A tryptophan on a helix of YoeB, a bacterial endoribonuclease, was the landmark of this site, with both chains of the antibody Fv gathered around its side chain.

Target sequence: MKVQFASRGWEDYLAWQRDRQMLKRVNTLIEDIRRNGHQGIGKPEQLRGNWSGFWSRRIDQEHRLVYRIVDDTVQIAQCRYHYE

Starting Fv: VH: QVQLQQSGPRLVRPSQTLSLTCAISGDSISSSSYYWSWIRQSPSRGLEWLGRTEVDIFRSNDYAVSVKSRITVNPDTSRNQFTLQLNSVTPEDTALYYCARETFWLTGLTLKYESYWGQGTLVTVSS VL: QSALTQPASVSGSPGQSITISCTGTSSEIGYYNFINWYQQHPDKAPKVLLYEVSKRSSGVSSRFSGSKSGNTASLTISGLQAEDQADYHCSSIVIRRGWVFGGGTKLTVL

In silico complex, binder last:
């Protein structure tokens, strides 16, 4: 699958470039999503309400990776902090 | 292949609204994962990013702080175009205005970037 | 807001190498690697030469190379040719601000 970023997702991913351990965790989740879709590590959760159609993976206690899969593309909405 | 064709008035009077249009051919504005941006260029300020819009599922707009209170970028999916509106212009808004399509993606975990720019529209703000 | 600082002009002779500098703050350049270089010929839109400091866009000659040290990014053009005469701009994408550009450098090939 291809991986693309929304504006917030791109800015969050850039912010992690200074934190090798967190960047490694984020990249591990992205790779897992590319291979396994919505079934994998990081406690996949389907989101509701304003985030309907999106899923989350847990990066750590504070941070979530919010994404969806459309037309064989993983679209990263955000990957820092918690979604509202 | 994608082309961005710009149109709009070349002369705008102070305090009026500057409106420019960027028409897209060879691609769809509704294509996910593209950013549709406006950038301007003047001798005194050089290149200056003004803002961008994402269409489809992400549906977000980002604007430069310097113009945030006056700018709107609107997609128009039915006409396959997007517009710039800049309110309350002054002579300092005189510039060559460009629209652009930008894309960020990963191949593996390597980040990639592309941009395609329109031809530019010189807009003069004067009495 | 903060403009990246570039020299106003640089010149060189055919066959020489030249380097154009681009200096900013740590939040603009030092901490991040998302720095682009654009070439702009007269009456044309800018086109991306390099992205992410040193990666060449498709079709860009290996004579163009980039590097970064501290808060300064550099574009190097080796084997200078007449068609390299153009304006060169650097940019960085800055968190929550979007793209920030340098003032541009006019390259003259003598």
């Amino acid at each position: 699958m291809k991986v693309q970023f929304a504006s917030r997702g791109w800015e969050d991913y850039l912010a992690w470039q200074r934190d090798r351990q967190m960047l490694k965790r984020v990249n591990t989740l992205i790779e897992d999503i590319r291979r396994n879709g919505h079934q994998g590590i990081g406690k996949p959760e389907q989101l509701r309400g304003n985030w309907s159609g999106f899923w989350s993976r847990r990066i750590d206690q504070e941070h979530r990776l919010v994404y969806r899969i459309v037309d064989d593309t993983v679209q990263i909405a955000q990957c820092r902090y918690h979604y509202e | 292949q994608v082309q961005l064709q710009q149109s709009g008035p070349r002369l705008v009077r102070p305090s009026q609204t500057l409106s420019l249009t960027c028409a897209i051919s060879g691609d769809s504005i509704s294509s996910s994962s593209y950013y549709w941006s406006w950038i301007r260029q003047s001798p005194s300020r050089g290149l200056e990013w003004l803002g961008r819009t994402e269409v489809d599922i992400f549906r977000s707009n980002d604007y430069a702080v310097s113009v945030k209170s006056r700018i709107t970028v609107n997609p128009d999916t039915s006409r396959n175009q997007f517009t710039l509106q800049l309110n309350s212009v002054t002579p300092e808004d005189t510039a060559l205005y460009y629209c652009a399509r930008e894309t960020f993606w990963l191949t593996g975990l390597t980040l990639k970037y592309e941009s395609y720019w329109g031809q530019g529209t010189l807009v003069t703000v004067s009495s | 807001q903060s403009a990246l600082t570039q020299p106003a002009s640089v010149s060189g002779s055919p066959g020489q190498s030249i380097t154009i500098s681009c200096t900013g703050t740590s939040s603009e350049i030092g901490y991040y690697n998302f720095i682009n270089w654009y070439q702009q010929h007269p009456d044309k839109a800018p086109k991306v030469l390099l992205y992410e400091v040193s990666k060449r866009s498709s079709g860009v000659s290996s004579r163009f190379s980039g590097s970064k040290s501290g808060n300064t990014a550099s574009l190097t053009i080796s084997g200078l040719q007449a068609e390299d005469q153009a304006d060169y701009h650097c940019s960085s994408i800055v968190i929550r601000r979007g793209w920030v550009f340098g003032g541009g450098t006019k390259l003259t090939v003598l």

All structures and binding outcomes here were computed, and none was measured. HC and LC mark the binder's heavy and light chains, each numbered sequentially; residues without a chain label belong to YoeB.

In the starting model, that tryptophan, Trp10, was surrounded by HC Phe104, HC Leu111, LC Phe34 and LC Ile93. CDR-H1 and CDR-H3 met the Val3–Phe5 strand, while CDR-H2 covered a patch formed by Ala6, Phe54 and Ala77. Each variant was made from, and compared with, the best design so far, called the working design.

## HC W105S

HC W105S was predicted to weaken binding. The CDR-H3 tryptophan had rested against Gln4, and with serine the complex could not be modelled reliably. At this stage the interface may have depended on a broad side chain covering the strand.

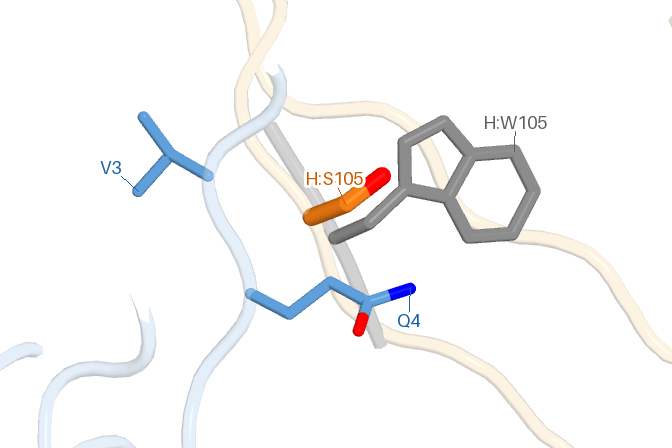
HC W105S near Val3 and Gln4, with the old side chain gray, the new one orange and target residues blue. Throughout, dashed lines are the polar contacts of just the one model drawn; the text follows the consensus of the predictions, so the two can differ.

## LC F34Y

LC F34Y, in CDR-L1, was predicted to be neutral and was not kept. Either ring lay against Trp10, Leu14 and Gln17, and the added hydroxyl found no hydrogen-bond partner on the target.

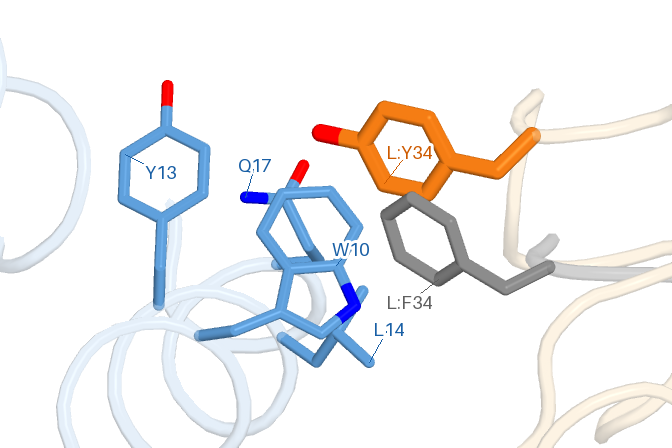
LC F34Y beside Trp10, Tyr13, Leu14 and Gln17.

## HC F58E

HC F58E gave a predicted loss. The CDR-H2 phenylalanine had covered Ala6, Phe54, Gln75 and Ala77, whereas glutamate left the binding geometry uncertain. Burying a carboxylate on this largely nonpolar patch would probably be costly.

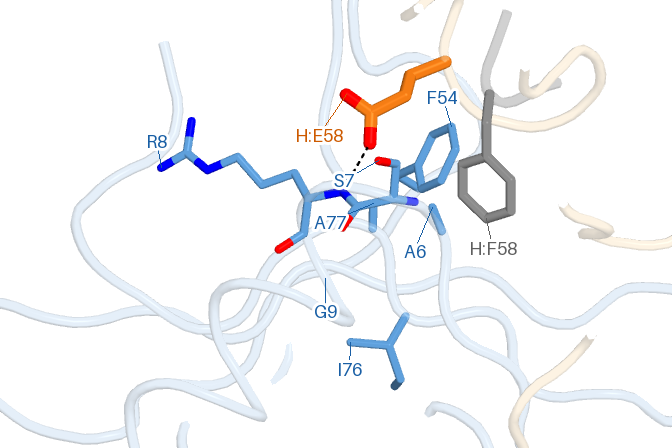
HC F58E with Ala6, Phe54 and Ala77.

## HC G108E

Predicted binding was essentially unchanged by HC G108E, so glycine stayed. This CDR-H3 position had only grazed Arg34. Glutamate can pair with arginine, but here it made no persistent target contact.

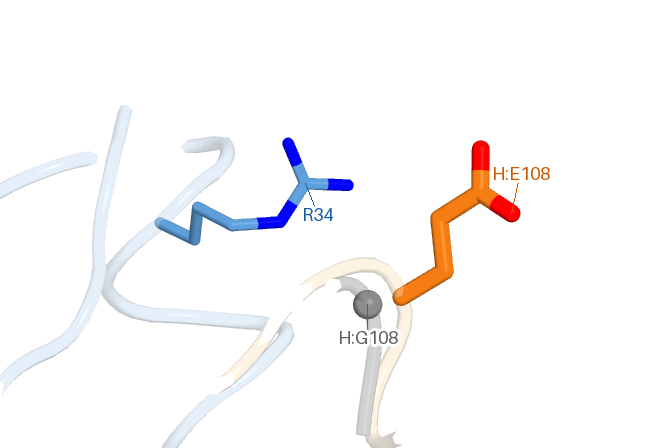
HC G108E and Arg34.

## HC F58H

HC F58H was predicted to improve binding and became the working design. Histidine kept contact with Ala6 and Ala77, traded Phe54 and Gln75 for Arg8, and hydrogen-bonded to the Ala77 backbone. Nearby, HC Ile57 gained Ala6 and Ala77, and HC Ser60 replaced HC Asp62 as a hydrogen-bond partner of Ser7. A ring that can also satisfy a backbone polar group seems to suit this spot.

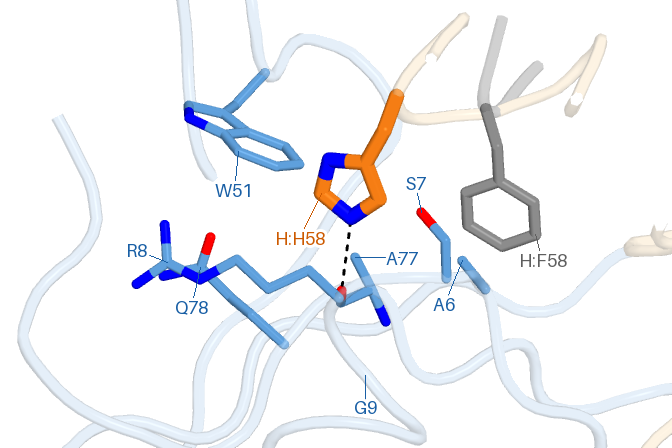
HC F58H among Ala6, Arg8 and Ala77.

## HC S33V

HC S33V, in CDR-H1, brought a predicted gain and was carried forward. Serine had only skimmed Gln4, Phe5, Ala6 and Gln75; valine settled against them all, and HC Ser32 picked up a hydrogen bond to Gln4. The branched, nonpolar side chain probably filled space that serine left loose.

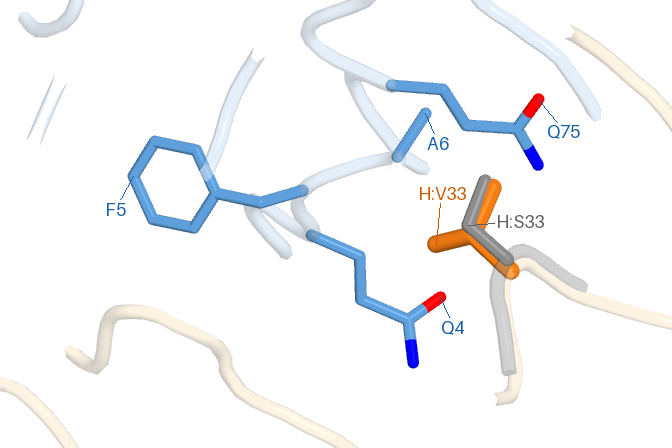
HC S33V with Gln4, Phe5, Ala6 and Gln75.

## LC I93Y

LC I93Y was predicted to strengthen binding and was adopted. In the previous working design this CDR-L3 isoleucine touched Leu14. Tyrosine spanned Trp10, Glu11 and Leu14 and hydrogen-bonded to Glu11. A ring with a polar tip plausibly matches this partly hydrophobic, partly acidic helix face, enough to offset LC Phe34 losing Leu14 and Gln17.

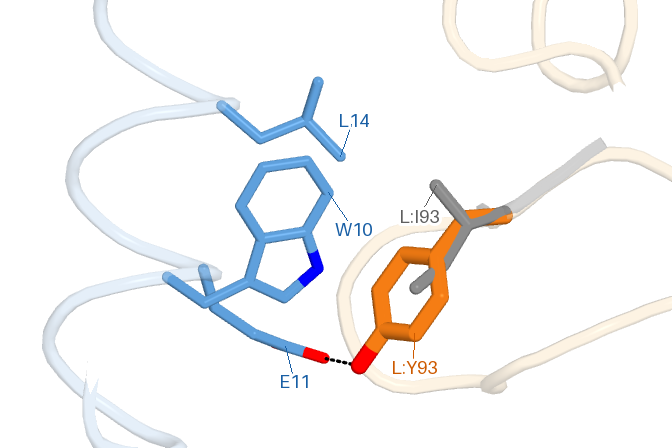
LC I93Y against Trp10, Glu11 and Leu14.

## HC I57P

HC I57P made no clear difference to predicted binding and was set aside. The CDR-H2 isoleucine had contacted Ala6, Phe54, Arg68, Gln75 and Ala77, none of which proline held. HC His58 shifted from Ala6 and Arg8 toward Asn50 and Trp51, which may have compensated.

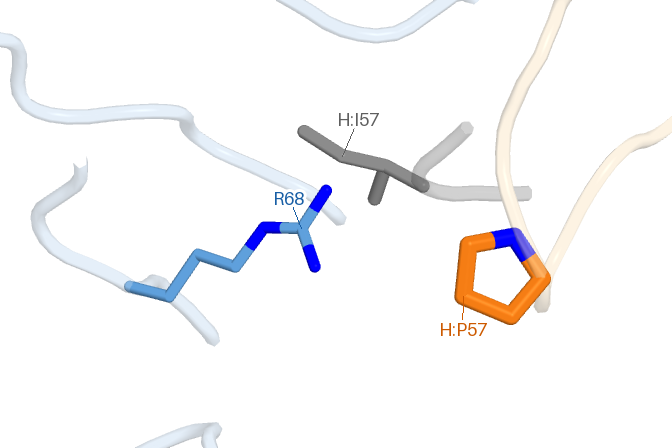
HC I57P near Arg68, with the old binder overlaid on the new pose.

## HC D56R+S60R

The CDR-H2 pair HC D56R+S60R was predicted to be deleterious. HC Asp56 had formed a salt bridge with Arg68, and arginine put a positive charge there instead. HC Arg60 only brushed Ser7, Arg8 and Glu11, where serine had brushed Ser7. Repulsion from Arg68 is a likely explanation, though neither substitution was tested alone.

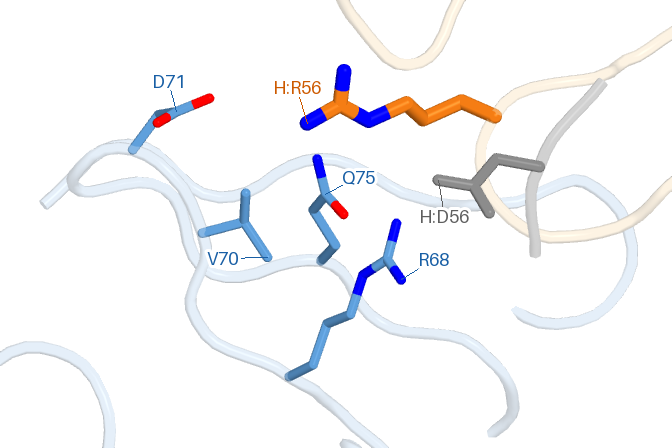
HC D56R with Arg68, Asp71 and Gln75.

## HC S32Q

With HC S32Q, predicted binding stayed level, and serine was retained. Glutamine preserved the CDR-H1 hydrogen bond to Gln4 and added one to Lys2. Such bonds compete with water, and ordering a longer side chain may have cancelled any benefit.

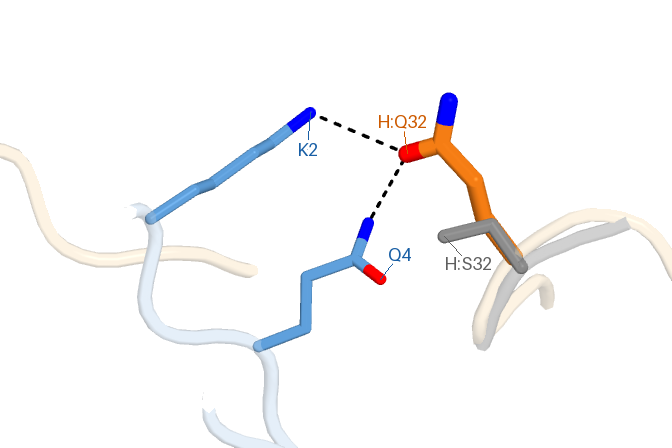
HC S32Q beside Lys2 and Gln4.

## HC Y35F+W105Y

Together, HC Y35F+W105Y produced a predicted gain, and both entered the working design. In CDR-H1, HC Phe35 still lay against Ala6, Ser7 and Trp10 but lacked tyrosine's hydrogen bonds to the Phe5–Ser7 backbone. HC Tyr105 covered Gln4 as tryptophan had. These contacts do not explain the gain, and neither substitution can take sole credit.

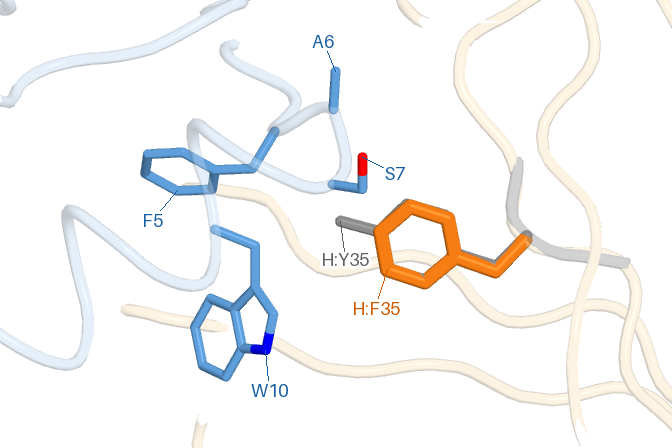
HC Y35F with Phe5, Ala6, Ser7 and Trp10.

## HC D56E+L106F

HC D56E+L106F was predicted to impair binding. Glutamate kept the Arg68 salt bridge. In CDR-H3, phenylalanine kept leucine's backbone hydrogen bond to Val3 and its contacts with Val3, Phe5, Tyr13 and Ile30. Elsewhere, HC Leu111 gained Phe5, but HC Val33 lost Gln4, HC Leu109 lost Asn27 and LC Tyr32 lost Leu14. Extra bulk at either position may have disturbed the surrounding fit.

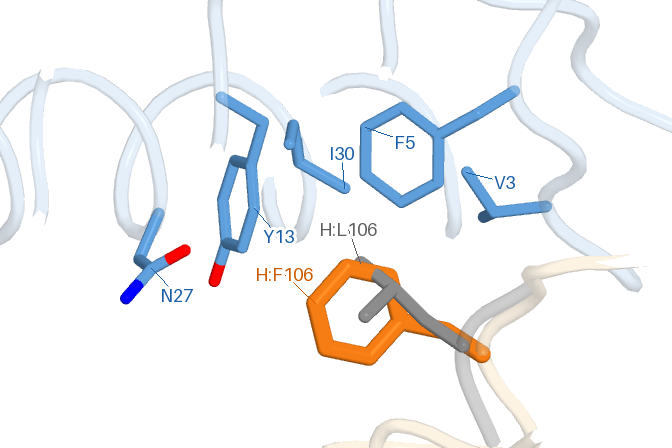
HC L106F among Val3, Phe5, Tyr13 and Ile30.

## HC I57V

HC I57V was predicted to be neutral, leaving isoleucine in place. Valine no longer reached Arg68 but still covered Ala6, Phe54 and Ala77, suggesting that isoleucine's extra carbon contributed little.

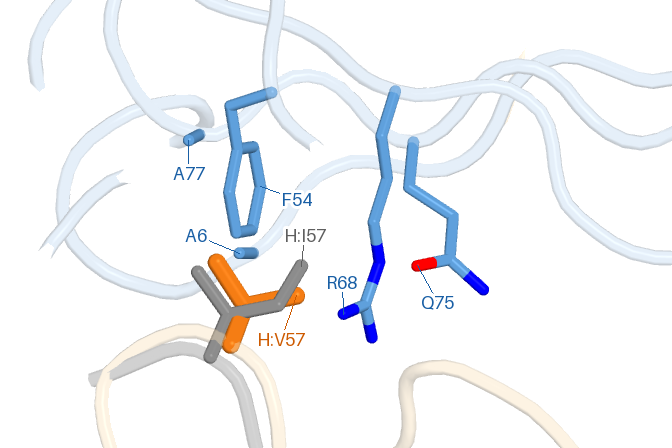
HC I57V with Ala6, Phe54, Arg68 and Ala77.

## HC S32N+Y105S

Neither a gain nor a loss was predicted for HC S32N+Y105S, and the pair was dropped. Asparagine gave up the hydrogen bond to Gln4, while HC Ser105 still touched that residue. New contacts from HC Thr103 to Gln4 and HC Phe104 to Phe5 may have compensated. Serine at HC 105 had been a predicted loss in the starting design, so the value of a ring there apparently depended on context.

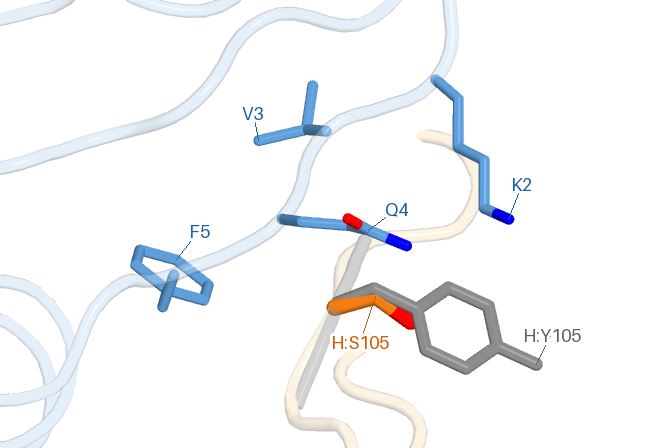
HC Y105S alongside Lys2, Val3, Gln4 and Phe5.

## HC F35L

HC F35L left predicted binding about the same and was not adopted. Leucine kept Ser7 but lost the ring's contacts with Ala6 and Trp10. HC Phe104 again gained Phe5, perhaps making up the difference.

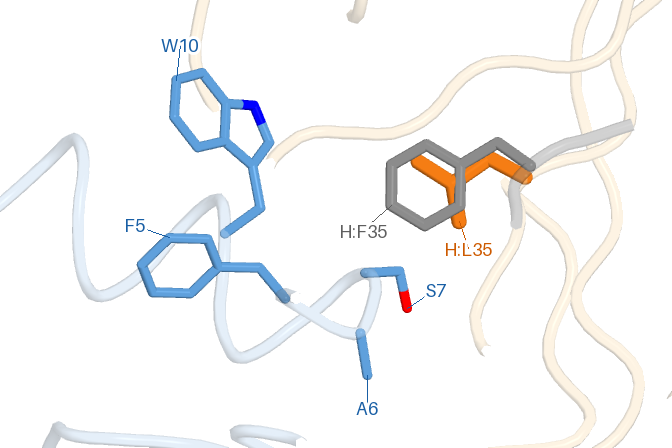
HC F35L near Ala6, Ser7 and Trp10.

## HC I57P revisited

Tried in the updated working design, HC I57P was again predicted to be neutral and was not kept. Proline lost isoleucine's hold on Ala6, Phe54 and Ala77 and scarcely reached Arg68. New hydrogen bonds from HC His58 to the Asn50 backbone and HC Arg52 to Ser7 suggest that the loop had another, comparable way to sit.

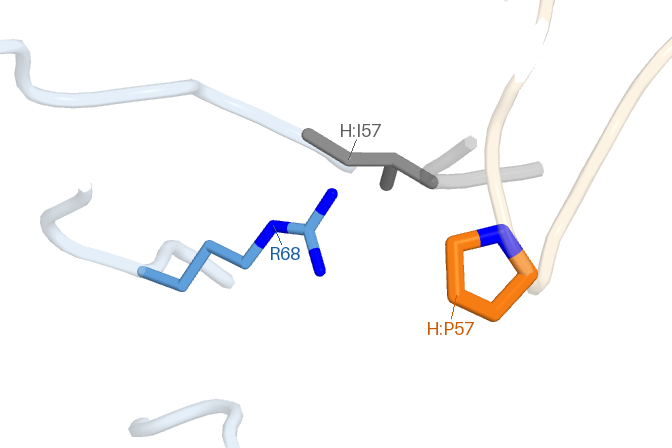
HC I57P and Arg68, with the old binder superimposed on the new pose.

## HC E54K + LC R96K

A predicted loss followed HC E54K + LC R96K. The CDR-H2 glutamate had touched Ala6 and hydrogen-bonded to both the backbone and side chain of Ser7; lysine merely leaned on Ser7. In CDR-L3, LC Lys96 preserved arginine's backbone hydrogen bond to Glu11. The contacts point toward the HC substitution, but the pair cannot establish that.

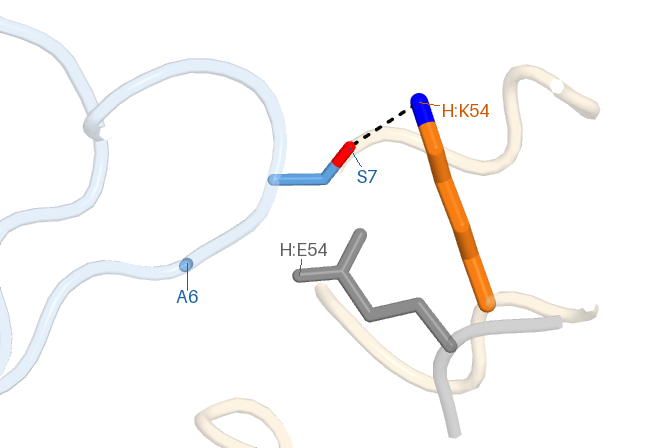
HC E54K beside Ala6 and Ser7.

## HC H58Y

HC H58Y had little predicted effect, so histidine remained. Tyrosine reproduced the contacts with Ala6, Arg8 and Ala77 and added Trp51, while HC Phe35 lost Trp10. It also bonded to the Ala77 backbone, supporting the idea that this position favors a hydrogen-bonding ring.

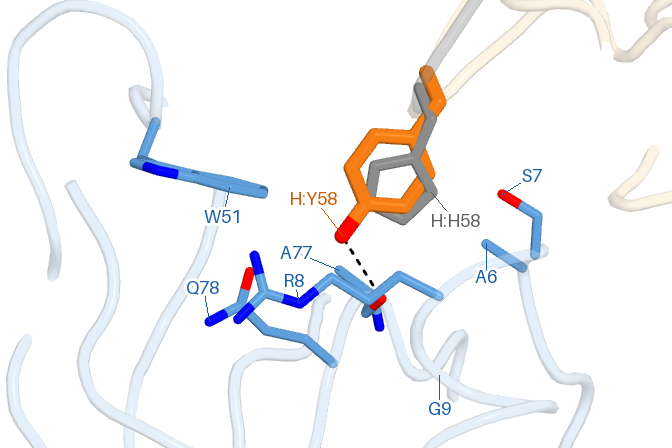
HC H58Y with Ala6, Arg8, Trp51 and Ala77.

## The overall best design

The best design combined HC S33V+Y35F+F58H+W105Y with LC I93Y. Its predicted gain over the start was large, and its interface was modelled with confidence.

Final Fv: VH: QVQLQQSGPRLVRPSQTLSLTCAISGDSISSSVYFWSWIRQSPSRGLEWLGRTEVDIHRSNDYAVSVKSRITVNPDTSRNQFTLQLNSVTPEDTALYYCARETFYLTGLTLKYESYWGQGTLVTVSS VL: QSALTQPASVSGSPGQSITISCTGTSSEIGYYNFINWYQQHPDKAPKVLLYEVSKRSSGVSSRFSGSKSGNTASLTISGLQAEDQADYHCSSYVIRRGWVFGGGTKLTVL

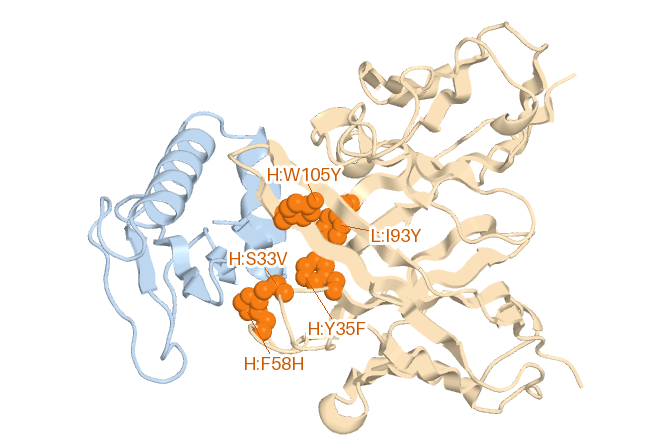
The final complex, with YoeB pale blue, the binder pale orange and side chains that differ from the start as orange spheres.

## What YoeB wants from a binder

On the helix, the predictions favored hydrophobic side chains around Trp10, including HC Phe104, HC Leu111 and LC Phe34, with a tyrosine at LC 93 that also bonded to Glu11. Along the strand, they favored a compact nonpolar residue at HC 33, while HC Phe104 and HC Leu106 paired backbone to backbone with Phe5 and Val3. In CDR-H2, they favored histidine or tyrosine at HC 58 for the Ala77 backbone and, on the evidence of paired substitutions only, acidic residues at HC 54 and HC 56 facing Ser7 and Arg68.

HC 32, 35, 57 and 108 and LC 34 tolerated the alternatives tried, and an aromatic residue was the safer choice at HC 105. The predictions argued against glutamate at HC 58 and, less directly, against added positive charge in CDR-H2 or enlarging HC 56 and HC 106 together.